# Nanobody design against a putative nucleotide hydrolase from candidate-phyla bacteria

This site mixes greasy and charged chemistry at close quarters. Helices present Leu20 and Ile23 beside Glu24, an edge strand runs from Glu31 to Leu33, and glycine-rich loops around Asp39 and Asp44 offer much exposed backbone but few large side chains. A binder has to cover the nonpolar patches without burying charges that lack partners.

The target is putative 2'-deoxynucleoside 5'-phosphate N-hydrolase 1, possibly one domain of it. The binder is a nanobody, numbered sequentially along the chain shown. Every structure and every effect on binding described here was computed by a structure prediction model; none was measured at the bench.

Target sequence: MKIYFAGSITGGRADQGLYLQIIEVLNHYGEVLTEHIGDSLLGDGGEESDVFSIFNRDVGWLESSDMVVAEVTQVSMGVGYELGIAEKLGKKVICLYRPQEKRISAMVLGNKAFTVLPYETIQDLQIIFEKELS

Starting nanobody: QVQLVESGGGLVQAGGSLRLSCAASGYKGTFAYMGWYRQAPGKERELVAGIGSLDGTTYYADSVKGRFTISRDNAKNTVYLQMNSLKPEDTAVYYCAAVETKGSIRFYWGQGTQVTVSS

This is the structural model for those sequences.
């Protein structure tokens, strides 16, 4: 099973550790594809690729995946765009958010095509993924 | 073959210190991320600390902030974890992790080193 992981690049360095933990748990269920750990956040040489190549690669990964998992706590235009493509392609979409003072967009919370679930801990994610991905 | 070898574990009194090392071999290049996980008996494995290759950005679990320090020697493909003010709750098997990000995400794991903190 191929899982596309979407999360905000602008979520800061604290979210880097969170995203790595989410991806590590998802790897128990399948192969994870993501832009956020690769070129810009973990330094694998992303500045050598032009924006057209990055876009086509990332959309290709999304199209080839069996499902999408998105962390939507931080506002991200890129995640919103990927969620729109995933819905049009009929992919299974799970959106994860941390309960906070910030509101999550109605375009996510109100979209019945997505499974939108709150979490607080990595243990919560383990329970969610066992139910939703097994 | 990528191999990660941990060292520096052992038995220590509460309040003491240990320094863990992890040397990576069999990889052509620099891992995008290296870090330490731990697993206590009957518990899930948890991320303790991590460090990125480009800017040295670090992550620490809340339970270890201010007590543990991660560092990296890119020339030796080695990551270190300095553990100070150790508590019995830090008792676990500590695993080195290295993350390859070209294509799909891949985690490489060491065999683990036992850390035991006596009260």
């Amino acid at each position: 099973m191929k899982i596309y992981f979407a999360g905000s690049i602008t979520g800061g360095r604290a979210d880097q550790g969170l995203y790595l933990q989410i991806i590590e748990v998802l790897n128990h269920y399948g192969e994870v594809l993501t832009e956020h750990i690769g070129d810009s956040l973990l330094g694998d040489g992303g500045e050598e690729s032009d924006v057209f190549s990055i876009f086509n690669r990332d959309v290709g990964w999304l199209e080839s995946s069996d499902m999408v998992v998105a962390e939507v706590t931080q506002v991200s235009m890129g995640v919103g765009y990927e969620l729109g493509i995933a819905e049009k392609l009929g992919k299974k979409v799970i959106c994860l958010y941390r309960p906070q003072e910030k509101r999550i967009s109605a375009m996510v919370l109100g979209n019945k095509a997505f499974t939108v679930l709150p979490y607080e801990t990595i243990q919560d994610l383990q329970i969610i993924f066992e139910k939703e991905l097994s | 073959q990528v191999q990660l070898v941990e060292s520096g574990g052992g038995l220590v009194q509460a309040g003491g210190s240990l320094r863990l090392s992890c040397a990576a071999s069999g990889y052509k290049g620099t891992f995008a991320y290296m870090g330490w996980y731990r697993q206590a008996p009957g518990k899930e494995r948890e991320l303790v600390a991590g460090i990125g290759s480009l800017d040295g950005t670090t992550y620490y679990a809340d339970s270890v902030k201010g007590r543990f320090t991660i560092s990296r020697d890119n020339a030796k493909n080695t990551v270190y974890l300095q553990m100070n003010s150790l508590k019995p709750e830090d008792t676990a098997v500590y695993y080195c992790a290295a993350v390859e990000t070209k294509g799909s995400i891949r985690f490489y794991w060491g065999q683990g080193t036992q850390v035991t903190v006596s009260s």

In the starting model, the third binding loop (CDR3) did much of the work. Ile105 sat against target Ile23, Thr34 and Ile37 and paired backbone to backbone with Val32, while Ser104 hydrogen-bonded to Glu31. Framework Arg45 formed a salt bridge with target Glu24, and Asp55 in CDR2 formed one with target Arg13. This start was the first working design.

## Trial 1: Tyr59Ile

Tyr59, at the end of CDR2, lay against Gly17 on a target helix. The edit replaced its aromatic ring with a smaller, branched aliphatic chain.

The variant was less likely to bind, by the model, and the working design stayed as it was. No reliable placement emerged for Ile59, so its contacts cannot be read. A plausible reason is the loss of the broad, flat ring that had covered the glycine.

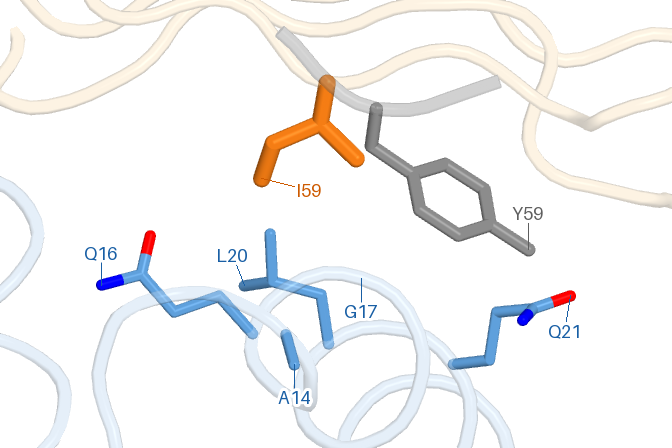
Tyr59Ile near target residues Gln16, Gly17, Leu20 and Gln21, with the old side chain in gray, the new one in orange and the target in blue. These views use one predicted model apiece and draw its polar contacts as dashes; the description keeps to bonds found in a majority of the models.

## Trial 2: Val99Phe

Val99, early in CDR3, made only light contact with target Ile37. Phenylalanine kept the position nonpolar but added considerable bulk.

By the model, the edited nanobody was far less likely to bind, and the edit was dropped. The predicted complex was too uncertain to show where Phe99 went. The size of the ring was probably the problem, since the nonpolar character had not changed.

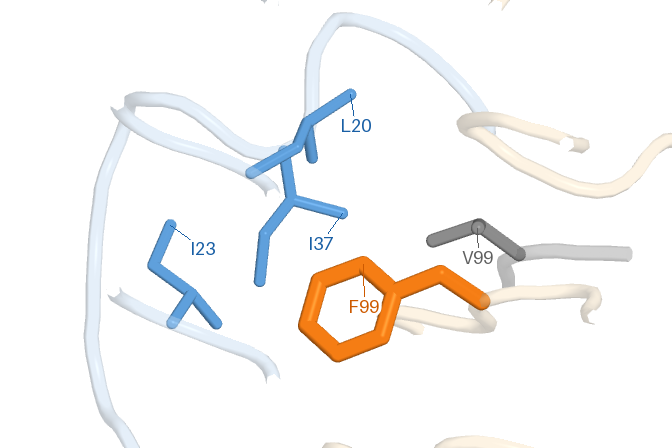
Val99Phe beside target residues Leu20, Ile23 and Ile37.

## Trial 3: Ala32Tyr + Thr57Ser

Ala32 in CDR1 rested on Leu42 in a target loop, and Thr57 in CDR2 lay against target Arg13. The first edit exchanged a very small side chain for a large aromatic one; the second merely trimmed a methyl group.

Together they made binding far less likely, by the model, so neither was carried forward. There was no dependable pose for either new residue. Tyrosine's bulk at position 32 may have been hard to accommodate, but this trial alone could not separate the two edits.

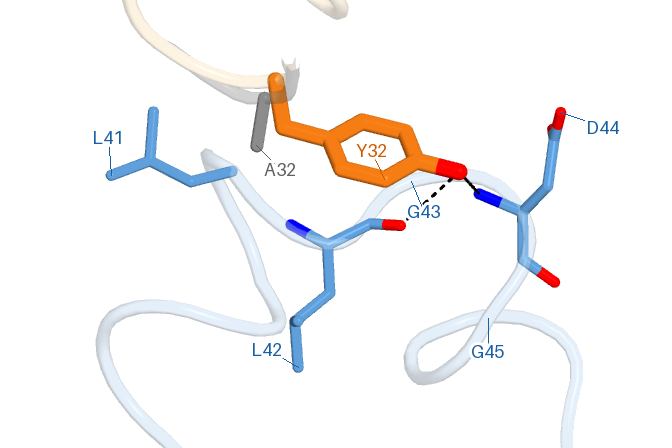
Ala32Tyr near target residues Leu41, Leu42, Gly43, Asp44 and Gly45.

## Trial 4: Leu54Thr

Leu54, in CDR2, packed against Gly43 in a target loop. Threonine was smaller and brought a hydroxyl group.

The model rated the variant about as likely to bind as the working design, which was kept. Thr54 gave up the glycine contact and hydrogen-bonded to Asp39. One modest interaction seems to have been traded for another.

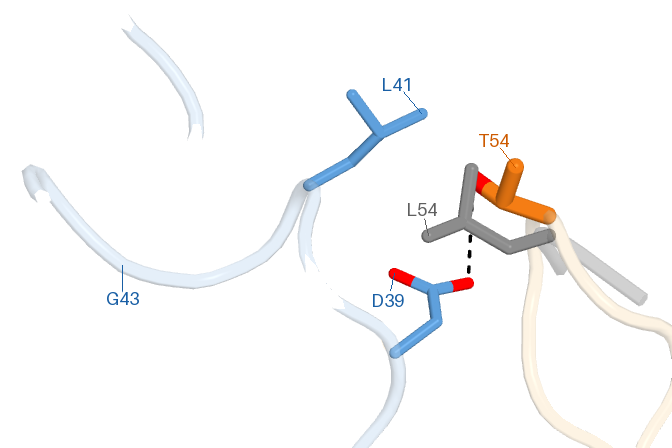
Leu54Thr near target residues Asp39, Leu41 and Gly43.

## Trial 5: Thr57Ser

Here the position 57 edit was made alone. Thr57 still packed against target Arg13 in the working design.

Binding was predicted to be about equally likely, and the working design did not change. Ser57 had only slight contact with Gln16, the modelled pose shifted, and the salt bridge between the nanobody's Arg45 and target Glu24 disappeared. Why the loss of that bridge cost so little is not clear from the contacts. The near-neutral result does suggest that the large setback in Trial 3 came from Ala32Tyr, or from the pairing, rather than from Ser57 by itself.

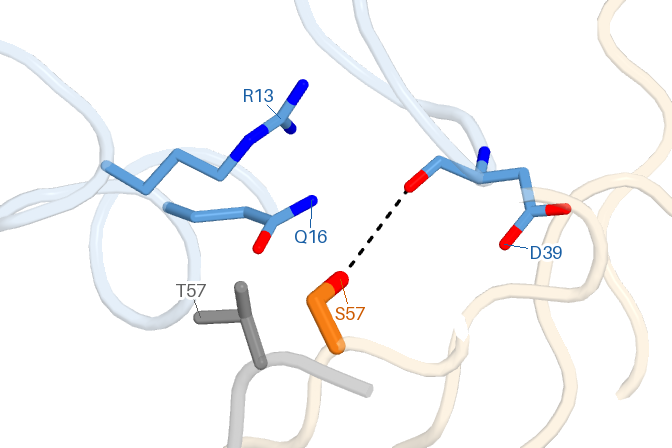
Thr57Ser near target residues Arg13, Gln16 and Asp39.

## Trial 6: Tyr33Asp + Thr57Val

Tyr33 in CDR1 packed on Leu20, a nonpolar residue of a target helix, and Thr57 lay against Arg13. The edits put a negative charge at position 33 and a fully nonpolar side chain at position 57.

The pair was far less likely to bind, by the model, and was set aside. Neither new side chain could be placed with confidence. An acidic group is a poor match for a leucine surface, which may explain part of the loss, though the contribution of Val57 remains unknown.

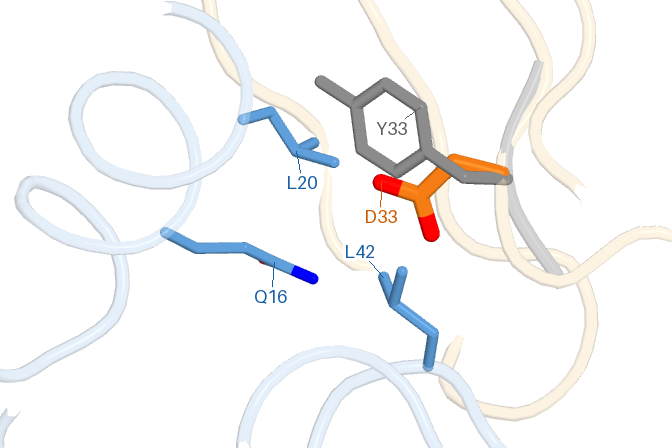
Tyr33Asp laid onto the earlier design's pose, near target residues Gln16, Leu20 and Leu42.

## Trial 7: Thr101Arg

Thr101 in CDR3 packed against Ile37, Gly38 and Leu42 in the target's loops. Arginine was much longer and carried a positive charge.

This variant was more likely to bind, by the model, and became the working design. The Arg101 side chain hydrogen-bonded to the backbone of Thr34 and Glu35, formed salt bridges with Asp39 and Glu47, and packed on Trp61. It also sat close to target Arg57, a like charge, and the nanobody's Asp55 lost its salt bridge with Arg13. The new acidic and backbone partners probably outweighed both drawbacks.

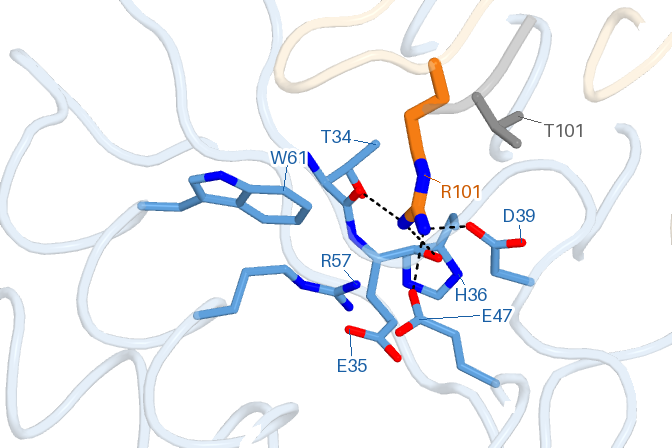
Thr101Arg among target residues Thr34, Glu35, His36, Asp39, Glu47, Arg57 and Trp61.

## Trial 8: Leu54Ser

In the new working design, Leu54 no longer had a steady partner on the target. Serine made the position small and polar.

The prediction was essentially level, so Leu54 remained. The Ser54 side chain hydrogen-bonded to the backbone of target Ser40. A single hydrogen bond at the rim may simply add little.

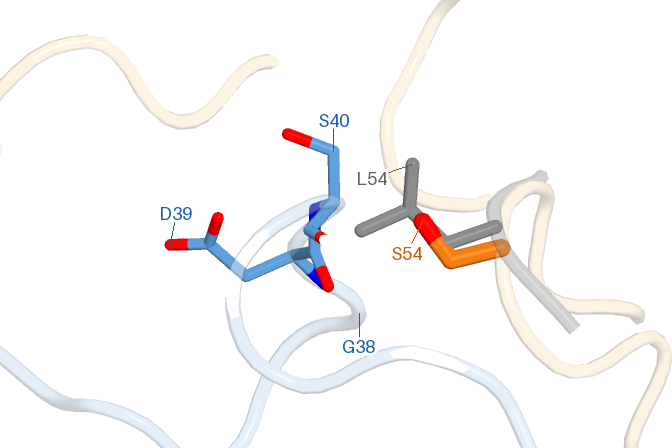
Leu54Ser near target residues Gly38, Asp39 and Ser40.

## Trial 9: Val99Thr + Ile105Phe

Both positions are in CDR3. Val99 packed on Ile37, while Ile105 packed on Ile23, Val32, Thr34 and Ile37 and kept its backbone pairing with Val32. One edit introduced a hydroxyl group, the other a larger ring.

The double variant was far less likely to bind, by the model, and the working design stood. Its pose was too uncertain to interpret. The closely surrounded Ile105 may have had no room for a phenylalanine, but the effect of Thr99 was not isolated.

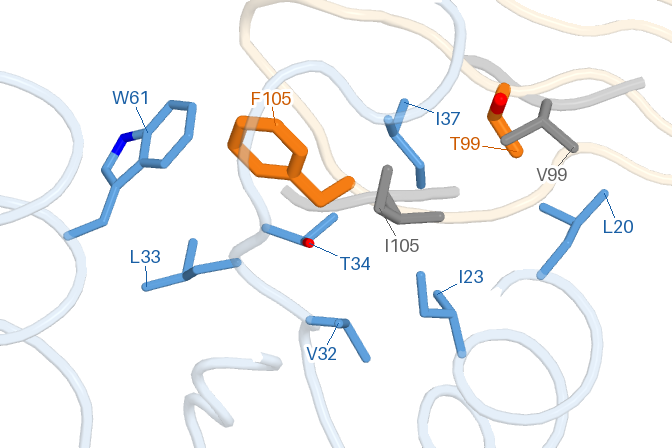
Ile105Phe and Val99Thr near target residues Leu20, Ile23, Val32, Leu33, Thr34, Ile37 and Trp61.

## Trial 10: Arg101Tyr

This edit replaced the arginine that bridged Asp39 and Glu47, hydrogen-bonded to the Thr34 and Glu35 backbone, and packed on Trp61. Tyrosine could still stack and hydrogen-bond, but had no positive charge.

The result was less likely to bind, by the model, and Arg101 was retained. Tyr101 packed on Gly38 and Trp61 but made no salt bridge. Nearby, Val99 lost its packing on Ile37 and Ile105 its packing on Val32; farther off, the nanobody's Glu44 gained a hydrogen bond to the backbone of Gln123. Losing the charge is the likeliest cause.

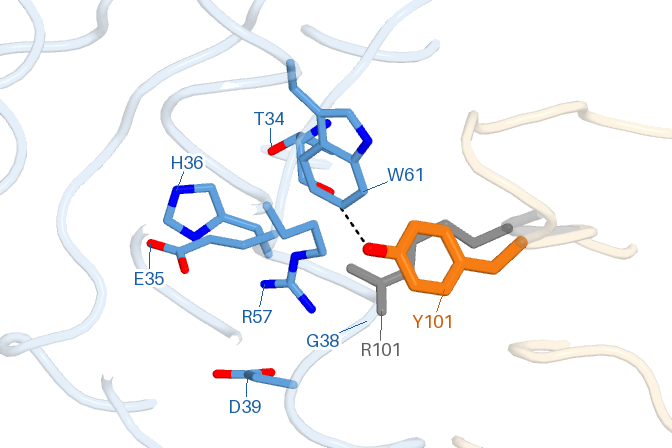
Arg101Tyr near target residues Thr34, Glu35, His36, Gly38, Asp39, Arg57 and Trp61.

## Trial 11: Thr57Phe + Gly103Met

Thr57 lightly touched Arg13, Gln16 and Leu41, and Gly103 in CDR3 grazed Val32, Leu33 and Trp61. Both edits added large nonpolar side chains.

By the model, the pair was far less likely to bind, and it was not adopted. No trustworthy pose was available for either residue. Crowding is a reasonable suspicion, though the trial could not say at which position.

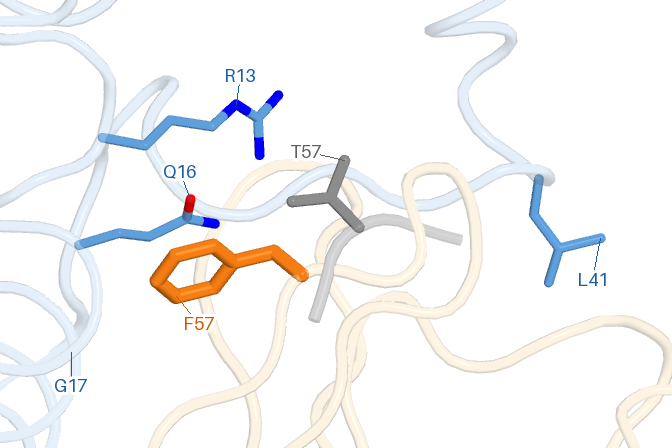
Thr57Phe near target residues Arg13, Gln16, Gly17 and Leu41.

## Trial 12: Ser53Arg + Leu54Ser

Neither Ser53 nor Leu54, neighbors in CDR2, held a steady contact with the target. The edits placed a long, positive side chain next to a short, polar one.

The combination was more likely to bind, by the model, and became the working design. The Arg53 side chain hydrogen-bonded to the backbone of Gly43 and Asp44 and packed on Gly45; Ser54 hydrogen-bonded to Asp39. Arg101 also gained a hydrogen bond to the backbone of Leu42. Because Leu54Ser alone had been neutral in Trial 8, the gain probably depended on Arg53, alone or together with Ser54.

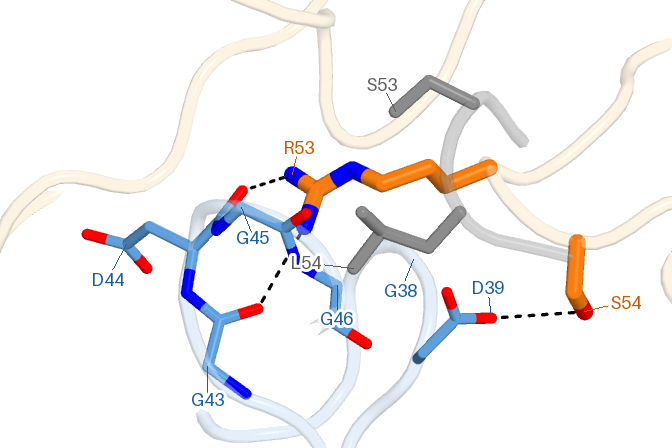
Ser53Arg and Leu54Ser near target residues Gly38, Asp39, Gly43, Asp44, Gly45 and Gly46.

## Trial 13: Gly56Phe + Gly103Arg

Gly56 in CDR2 used its own backbone to hydrogen-bond to target Arg13. Gly103 made slight contact with Leu33, Asp44 and Trp61. Both glycines received large side chains.

The variant was less likely to bind, by the model, and both glycines stayed. Phe56 found no steady partner, and Arg103 only grazed Leu33 and Trp61. Arg53 lost its hydrogen bond to the Asp44 backbone, and Arg101 lost those to the backbone of Glu35 and Leu42. The added bulk may have disturbed these neighbors, but the two edits cannot be told apart.

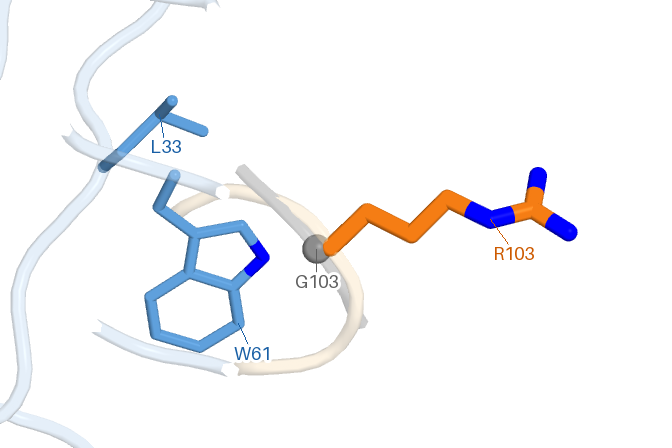
Gly103Arg near target residues Leu33 and Trp61.

## Trial 14: Tyr59Asp

Tyr59 still packed on Gly17 of the target helix. Aspartate replaced the ring with a short, negatively charged group.

The model judged this variant far less likely to bind, and Tyr59 was kept. The new side chain could not be located reliably. As with isoleucine in Trial 1, the aromatic surface was gone, and that loss is the simplest shared explanation.

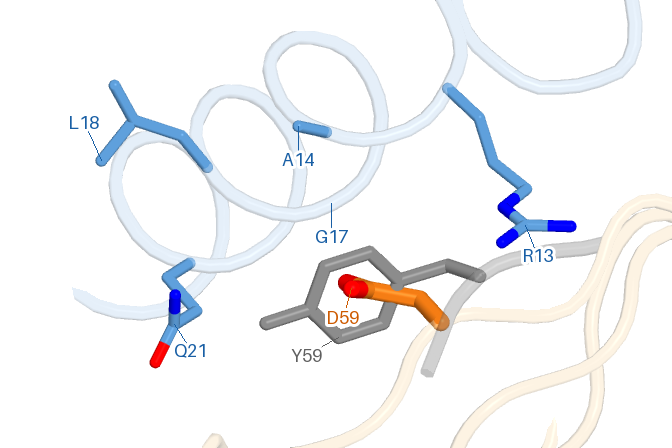
Tyr59Asp near target residues Arg13, Ala14, Gly17, Leu18 and Gln21.

## Trial 15: Tyr33Val + Gly52Trp

Tyr33 in CDR1 packed on target Leu20, whereas Gly52 in CDR2 had no steady contact. One edit shrank a nonpolar contact residue, and the other added a large aromatic one.

Together they were more likely to bind, by the model, and entered the working design. Trp52 packed on Gln16 and Leu20, while Val33 turned to Ile37. Arg101 regained packing on Trp61, though Arg53 lost its hydrogen bond to the Asp44 backbone. Trp52 probably took over the cover of Leu20 that Tyr33 had supplied, but the edits were never tested apart.

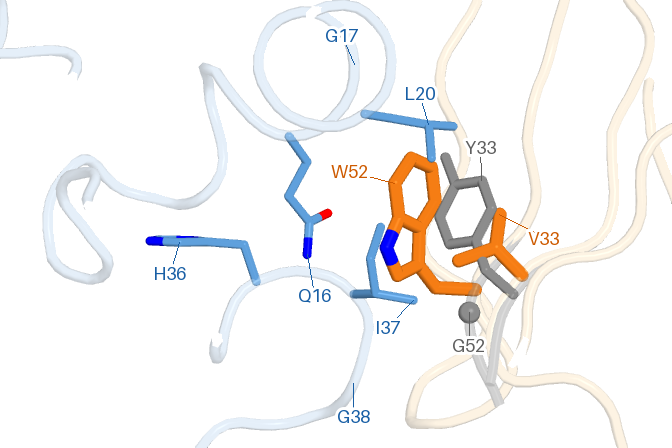
Tyr33Val and Gly52Trp near target residues Gln16, Gly17, Leu20, His36, Ile37 and Gly38.

## The overall best design

The working design after Trial 15 was the best overall. It carried Tyr33Val, Gly52Trp, Ser53Arg, Leu54Ser and Thr101Arg, and was far more likely to bind than the start, by the model, with a confidently predicted interface.

Best nanobody: QVQLVESGGGLVQAGGSLRLSCAASGYKGTFAVMGWYRQAPGKERELVAGIWRSDGTTYYADSVKGRFTISRDNAKNTVYLQMNSLKPEDTAVYYCAAVERKGSIRFYWGQGTQVTVSS

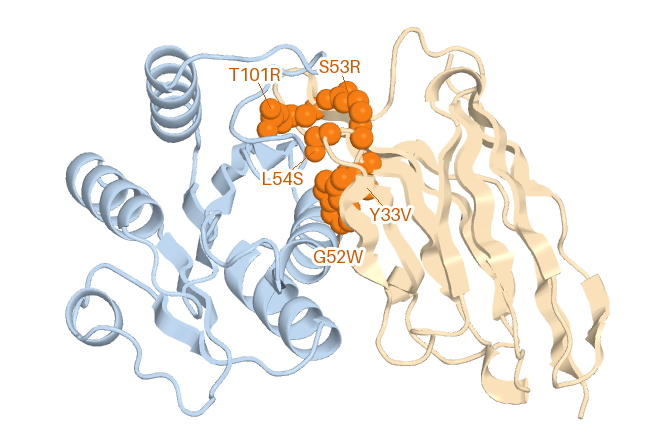
The whole complex, with the target in pale blue, the nanobody in pale orange and the side chains that differ from the start as orange spheres.

## What this target wants from a binder

The predictions favor a nonpolar core in CDR3. Ile105 fills the space around target Ile23, Val32, Thr34 and Ile37, and Val99 supports it against Ile37. Phenylalanine at 99 was strongly disfavored; phenylalanine at 105 failed only alongside Val99Thr, so that warning is less certain.

Position 101 favors arginine over both threonine and tyrosine. In the best model it bridges Asp44, hydrogen-bonds to the backbone of Glu35 and Leu42, and packs on Trp61, despite nearby Arg57.

Position 59 favors tyrosine against Gly17; isoleucine and aspartate both did worse. Tryptophan at 52 and valine at 33 look favorable as a pair over Leu20 and Ile37, while an acid at 33 looks risky. Position 54 tolerates leucine, threonine or serine. Arginine at 53 came in with a favorable pair, but its own share is unproven and it holds no listed contact in the best model.

Bulk deserves caution at Ala32, Thr57, Gly56 and Gly103, although the large edits there were tried only in combinations. Finally, the predictions favor keeping the polar anchors at the edges: Arg45 with Glu24, Asp55 with Arg13, and Ser104 with Glu31.